Designing a minibinder against muscle fatty acid-binding protein

A phenylalanine on a loop, flanked by a threonine and an arginine, was the most distinctive residue of this site on the target, muscle fatty acid-binding protein from Elateroidea. The binder was a helical miniprotein of 83 residues. All structures and effects described here came from computation, and none was measured in an experiment.

Target sequence: MALDAFLGKKYKLESSENFDEYLKAIGVNIMLRKVANTASPVVELTKSGDQYTISSVTTFRTIVVSFKDGVEFETDTVDGRKVKSTITVDGTTLHEVQKDASGKEHTIDRLFSENEIKMVLKYDDIVCIRIYKSQ

Starting binder: SLKERMFARMKELLGKMKDILEKMADNLDQAFKDMRKVFDAAEESFNMVKDDPSVTEREARQMLDLGEQAADYVVELRKKANQ

In silico complex, binder last:
């Protein structure tokens, strides 16, 4: 698997565009947005058997998501709303589609390379780009 | 009301964080610098929302949960700094 070359590597957020706008559009309240905007997460992808785990470690919070390629699972948004998520592996890209209870969809693409992860979050006409650099 | 109690608890948590961070003001560790930024953002946004009747109980619960996590972490930073 081409993605396996990047397992266990740590990538730290270096730049973020439109993140506040994205969070506001998906309904995250101002306090959570203000605190989230102070964070520079370190992201790591690991795998055990056929299960992938993405960890995002900030100063005082760790967010962990575990999934199998193409298998829908339930998770929470940063503001605690339940969503159905499906993450598919395509080469060195993780493609995520989330649906909330109202049927609203947004996508999160994570493009892995040796030196960076490019994260592209899309909702309606908002495109948020976050660049994580290898540590 | 439940929301009023949650805001009262949040104010208490912010006060606790402020006290610790001020007493550790001479500590230049990156973790303390980061938590001072977190505290500033949390205090600013709490002051914006504490009197806003449109804030829901769900939102208030989320803010309180975040405050509890942040305050717990600041307490742990103080413990580690004292070792």
């Amino acid at each position: 698997m081409a993605l396996d070359a990047f397992l266990g590597k740590k990538y730290k957020l270096e730049s973020s565009e439109n993140f506040d706008e994205y969070l506001k559009a998906i309904g995250v309240n101002i306090m959570l947005r203000k605190v989230a905007n102070t964070a520079s997460p370190v992201v790591e992808l690991t795998k055990s058997g056929d299960q992938y785990t993405i960890s995002s470690v900030t100063t005082f919070r760790t967010i962990v998501v575990s999934f199998k390629d193409g298998v829908e699972f339930e998770t929470d948004t940063v503001d605690g709303r339940k969503v159905k998520s499906t993450i598919t592996v395509d080469g060195t890209t993780l493609h995520e589609v989330q649906k909330d209870a109202s049927g609203k969809e947004h996508t999160i693409d994570r493009l892995f390379s040796e030196n960076e992860i490019k994260m592209v979050l899309k909702y309606d006409d908002i495109v948020c780009i976050r660049i994580y650099k290898s540590q | 009301s439940l929301k009023e109690r949650m805001f009262a608890r949040m104010k208490e948590l912010l006060g606790k964080m402020k006290d610790i961070l001020e007493k550790m003001a001479d500590n230049l560790d990156q973790a303390f610098k980061d938590m001072r930024k977190v505290f500033d953002a949390a205090e600013e946004s709490f002051n914006m929302v504490k009197d806003d009747p449109s804030v829901t109980e769900r939102e208030a619960r989320q803010m309180l949960d975040l405050g509890e996590q942040a305050a717990d972490y600041v307490v742990e930073l103080r413990k580690k700094a004292n070792q």

The binder's second and third helices met that phenylalanine, Phe60, as well as a target helix carrying Ile30, Met31, Leu32, Lys34 and Val35. Each round made one mutation in the baseline, meaning the best binder so far.

Round 1 changed glutamine 69 to glutamate in the third helix. The glutamine lay against the target's Phe60 and hydrogen-bonded to its Arg61. The mutation was predicted to diminish binding. Glutamate touched both residues and formed a salt bridge with Arg61, but the binder's Asp34 lost its hydrogen bond to target Thr59. The new charge pair may not have repaid that loss and the cost of shedding water.

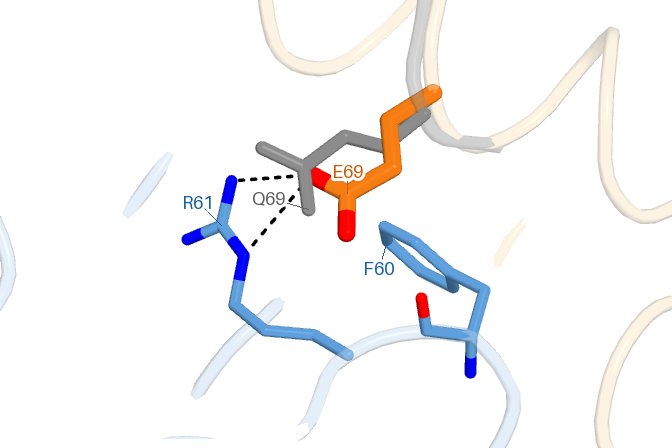
Glutamine 69 (gray) to glutamate (orange), with the target's Phe60 and Arg61 in blue. Only one of the repeated predictions is pictured each time, with dashes for its possible hydrogen bonds; the text follows the consensus of the predictions, so the two can differ.

Round 2 took the same glutamine 69 to asparagine, again beside the target's Phe60 and Arg61. Predicted binding diminished sharply. Asparagine only grazed Phe60 and made no bond to Arg61, while the binder also lost the Asp34 hydrogen bond and Met35's contact with Phe60. Together, these rounds suggested that both reach and neutrality mattered here.

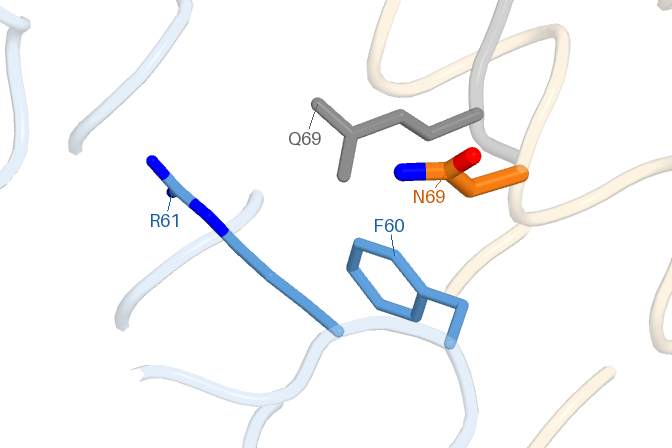
Glutamine 69 to asparagine, with the target's Phe60 and Arg61.

In round 3, leucine 66 to glutamine altered a third-helix residue nestled among the target's Leu32, Val35, Phe60 and Arg61. This was predicted to diminish binding greatly. No reliable arrangement of the complex emerged, plausibly because a polar amide was a poor match for such greasy surroundings.

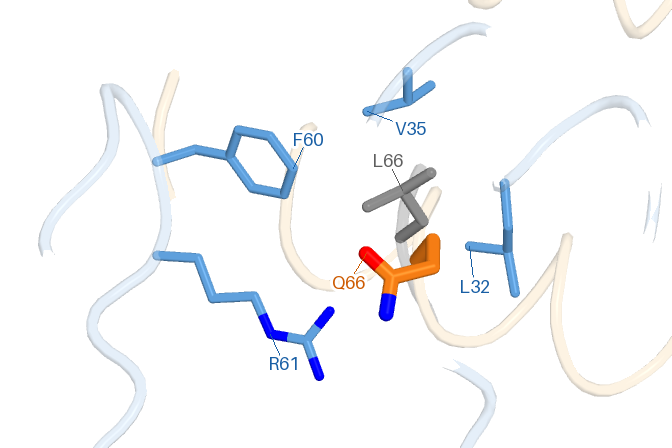
Leucine 66 to glutamine, with the target's Leu32, Val35, Phe60 and Arg61.

Round 4 tried leucine 66 to tyrosine in the same cluster, and modelled binding diminished. The ring retained the target's Val35, Phe60 and Arg61 but lost Leu32, and contacts elsewhere were reshuffled. Tyrosine probably supplied some of the nonpolar surface that glutamine lacked, without matching leucine's shape.

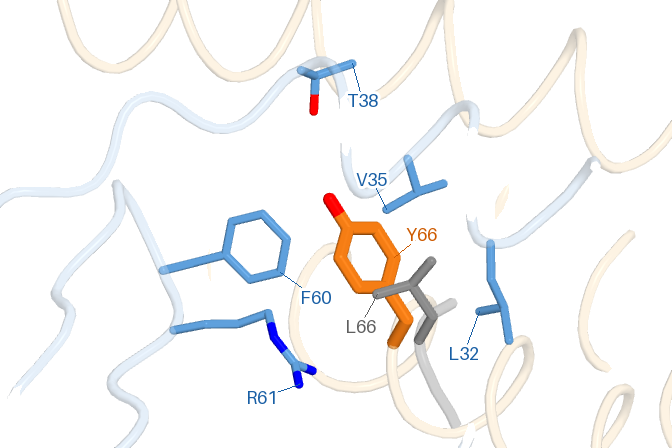
Leucine 66 to tyrosine, with the target's Leu32, Val35, Thr38, Phe60 and Arg61.

Round 5 changed valine 49 to tryptophan in the second helix, where valine only brushed the target's Ile30. Binding was expected to diminish. Tryptophan reached the target's Met31, but the binder's Met10 lost contact with that residue and its Gln62 lost a hydrogen bond to target Asn29. Despite other gains, the large ring seemed to disturb useful interactions.

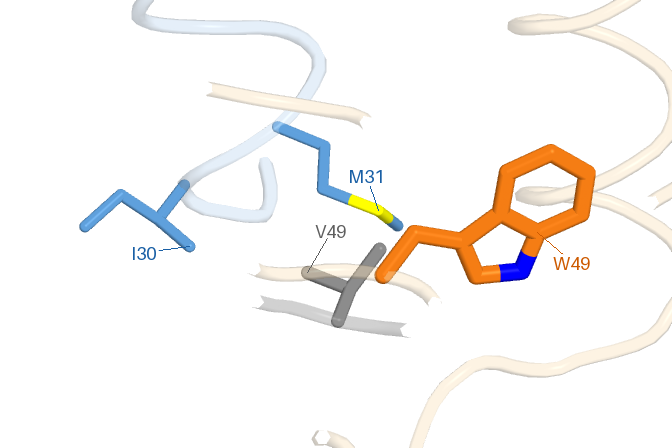
Valine 49 to tryptophan, with the target's Ile30 and Met31.

Alanine 41 to leucine, in round 6, enlarged a second-helix residue resting against the target's Lys34 and Val35. The prediction was for severely diminished binding. The binder could not be placed with confidence, suggesting that the helices approached too closely here to admit leucine.

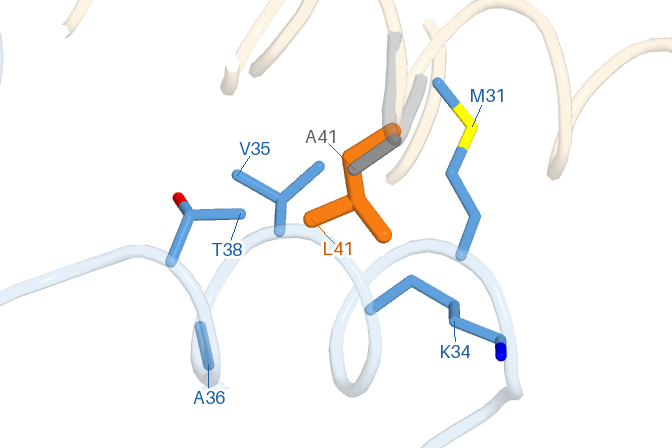
Alanine 41 to leucine, laid onto the earlier design's pose, near the target's Lys34, Val35 and Thr38.

Round 7 changed tyrosine 73 to phenylalanine in the third helix. Tyrosine touched the target's Thr59 and Phe60 and hydrogen-bonded to the Thr59 backbone. Removing its hydroxyl was predicted to boost binding, and this design became the baseline. The ring kept both packing contacts without the bond. Perhaps the hydroxyl had cost more to withdraw from water than its bond returned.

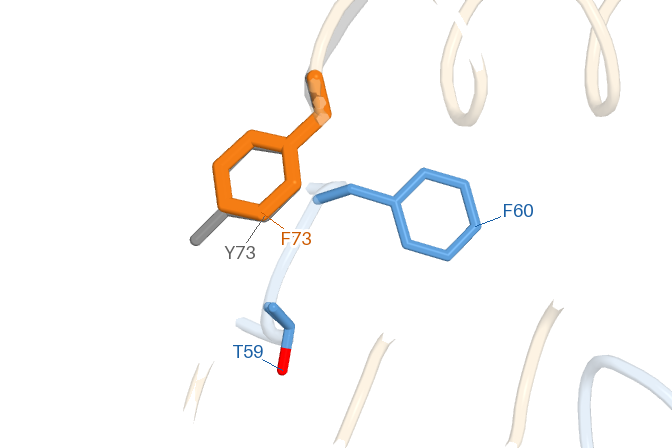
Tyrosine 73 to phenylalanine, with the target's Thr59 and Phe60.

Round 8 changed glutamine 62 to glutamate, at a third-helix position that now touched the target's Leu32 and Asp79. Computed binding diminished steeply. There was no dependable model of the complex, although repulsion between the new carboxylate and Asp79 was a likely cause.

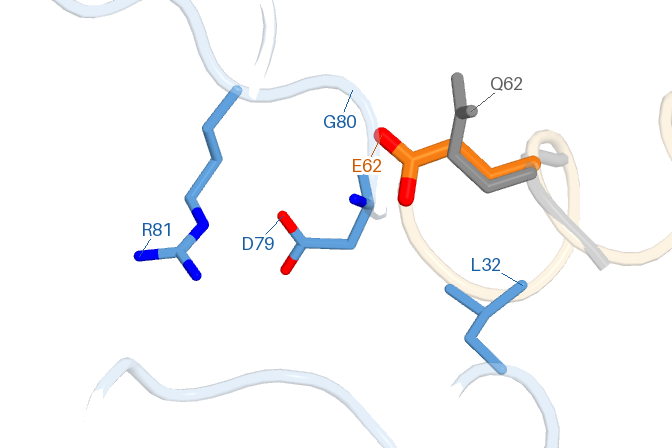
Glutamine 62 to glutamate, laid onto the earlier design's pose, near the target's Leu32, Asp79 and Arg81.

In round 9, glutamate 59 to tyrosine replaced a third-helix residue lying against the target's Asn29. The mutation was predicted to diminish binding. Tyrosine kept that contact and added a hydrogen bond to the backbone of target Ile30. More packing appeared elsewhere, although the binder's Gln62 left target Leu32. These contacts did not readily explain the decline.

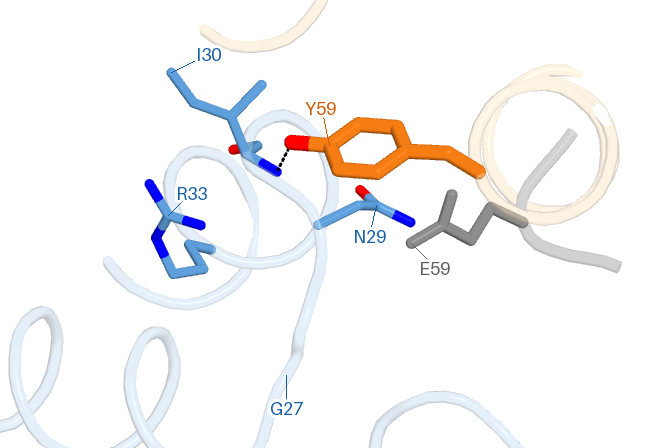
Glutamate 59 to tyrosine, with the target's Gly27, Asn29, Ile30 and Arg33.

Round 10 took alanine 31 to serine in the binder's second helix, where alanine scarcely reached the target's Thr59. Predicted binding was essentially unchanged, and the baseline kept alanine. Serine was just as peripheral, so its hydroxyl presumably had little to act on.

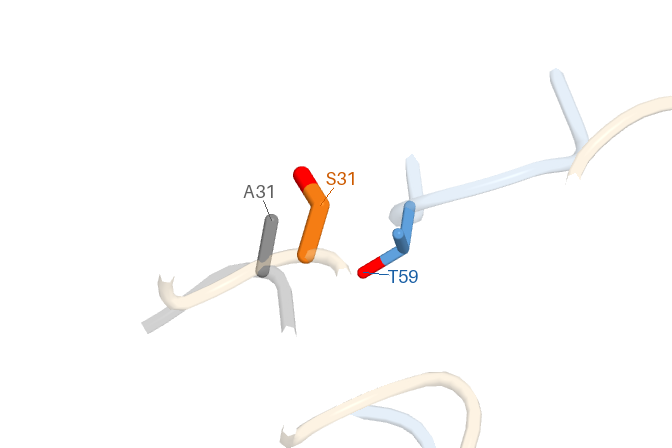
Alanine 31 to serine, with the target's Thr59.

Round 11 changed alanine 70 to valine, where the third helix lay against the target's Phe60. This was expected to diminish binding substantially. Valine made no lasting target contact, and the binder's Met35 and Gln69 also came away from Phe60. The branched side chain probably crowded the space that the ring had occupied.

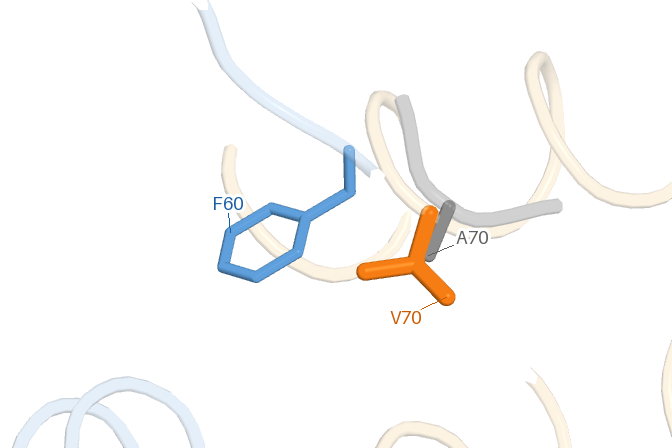
Alanine 70 to valine, with the target's Phe60.

Round 12 changed alanine 42 to methionine, at a second-helix position only faintly touching the target's Met31 and Val35. A boost in binding was predicted, and the mutation joined Phe73 in the baseline. Methionine packed against both target residues, its flexible nonpolar chain apparently filling space that alanine had left empty.

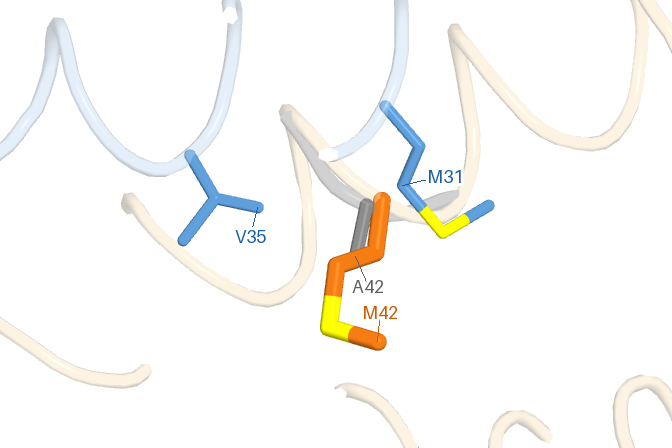
Alanine 42 to methionine, with the target's Met31 and Val35.

One helical turn along, round 13 changed serine 45 to tyrosine. The serine sat against the target's Met31. Modelled binding diminished markedly. Tyrosine touched target Ile30 and Met31, but the binder's Ala41 and Met42 lost target Val35, and its Met10 lost Met31. The ring may have wedged the surfaces apart.

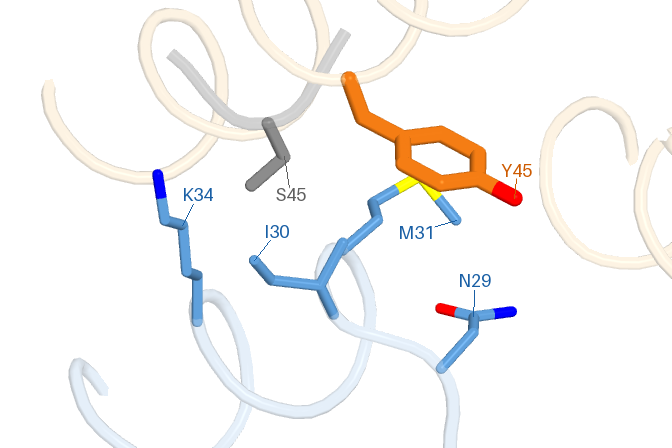
Serine 45 to tyrosine, with the target's Asn29, Ile30, Met31 and Lys34.

Phenylalanine 46 to glutamine, in round 14, replaced a second-helix residue that merely skimmed the target's Met31. It was predicted to diminish binding greatly, and no trustworthy complex resulted. So faint a contact could hardly explain this, and the ring may instead have supported the binder's own core.

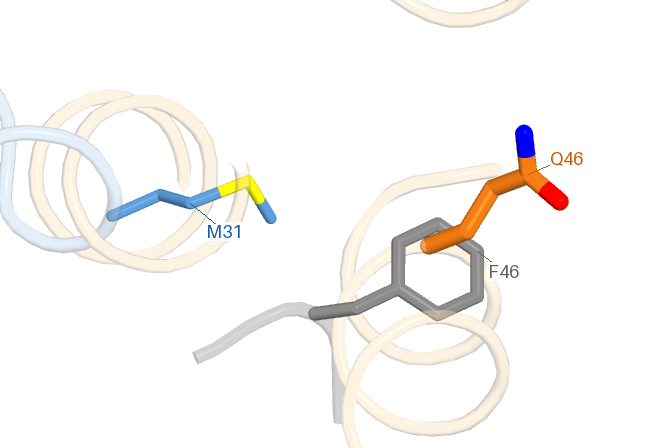
Phenylalanine 46 to glutamine, laid onto the earlier design's pose, near the target's Met31.

Round 15 returned to the methyl group facing the target's Phe60, changing alanine 70 to glutamate. Predicted binding was much diminished. Glutamate itself touched Phe60, but the binder's Leu66 and Gln69 no longer did. As with valine, added bulk seemed to deny neighboring side chains access to the ring.

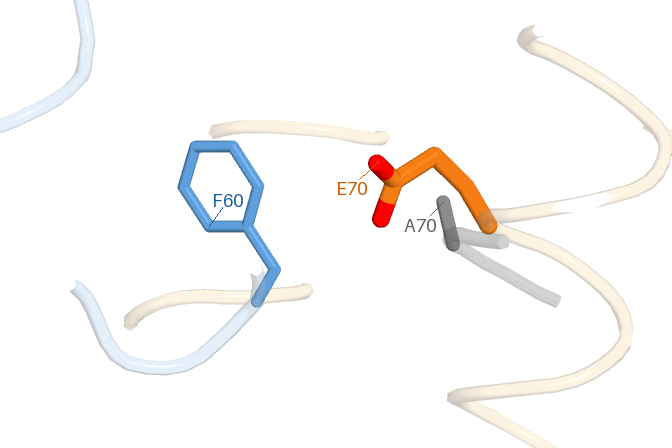
Alanine 70 to glutamate, with the target's Phe60.

Round 16 repeated alanine 41 to leucine, now with Met42 and Phe73 in the binder and the alanine still against the target's Lys34 and Val35. Again, binding was predicted to diminish severely. Leucine touched target Lys34 and Thr38, while neither it nor Met42 packed against Val35, supporting the idea that room here was tight.

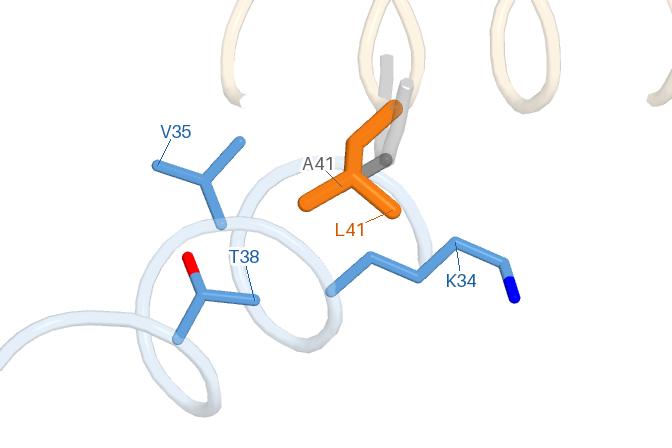
Alanine 41 to leucine, with the target's Lys34, Val35 and Thr38.

Round 17 changed glutamine 62 to tyrosine. In this baseline, glutamine lay against the target's Asp79 and hydrogen-bonded to its backbone and to target Asn29. Computed binding diminished by a wide margin. Tyrosine found no stable contact, and the binder shifted, losing interactions with the target's Met31, Thr38 and Thr59. Neither a ring nor a carboxylate seemed able to replace an amide that could both donate and accept hydrogen bonds.

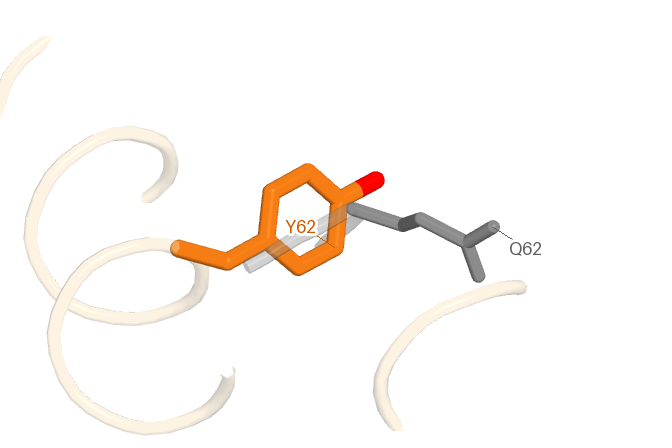
Glutamine 62 to tyrosine, with the old binder laid onto the new pose.

The best design overall carried tyrosine 73 to phenylalanine and alanine 42 to methionine. Together they were predicted to boost binding greatly over the start, with a confidently modelled interface.

Final binder: SLKERMFARMKELLGKMKDILEKMADNLDQAFKDMRKVFDAMEESFNMVKDDPSVTEREARQMLDLGEQAADFVVELRKKANQ

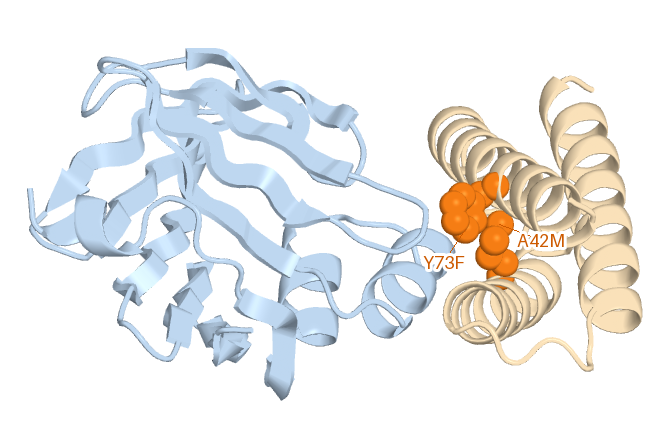
The final complex, with the target pale blue, the binder pale orange and the changed side chains, Met42 and Phe73, as orange spheres.

Against this target, the predictions favored closely fitted nonpolar packing in two places. Around the target's Phe60, the binder offered Met35 and Val38, and did best with phenylalanine at 73 and a small alanine at 70. Along the helix bearing the target's Met31 and Val35, it did best with flexible methionine at 42 between small residues at 41 and 45. The binder's Leu66 bridged the two patches. Neutral glutamines were preferred at binder positions 62 and 69, near the target's polar loop residues, as was phenylalanine at 46, probably for structural support.

The predictions disfavored added bulk at binder positions 41, 45, 49 and 70, tyrosine at 59, 62 and 66, glutamine at 46 and 66, a shorter side chain at 69, and new negative charge at 62, 69 or 70. They favored filling an apparent gap while leaving neighboring contacts intact over gaining a hydrogen bond or salt bridge at those neighbors' expense.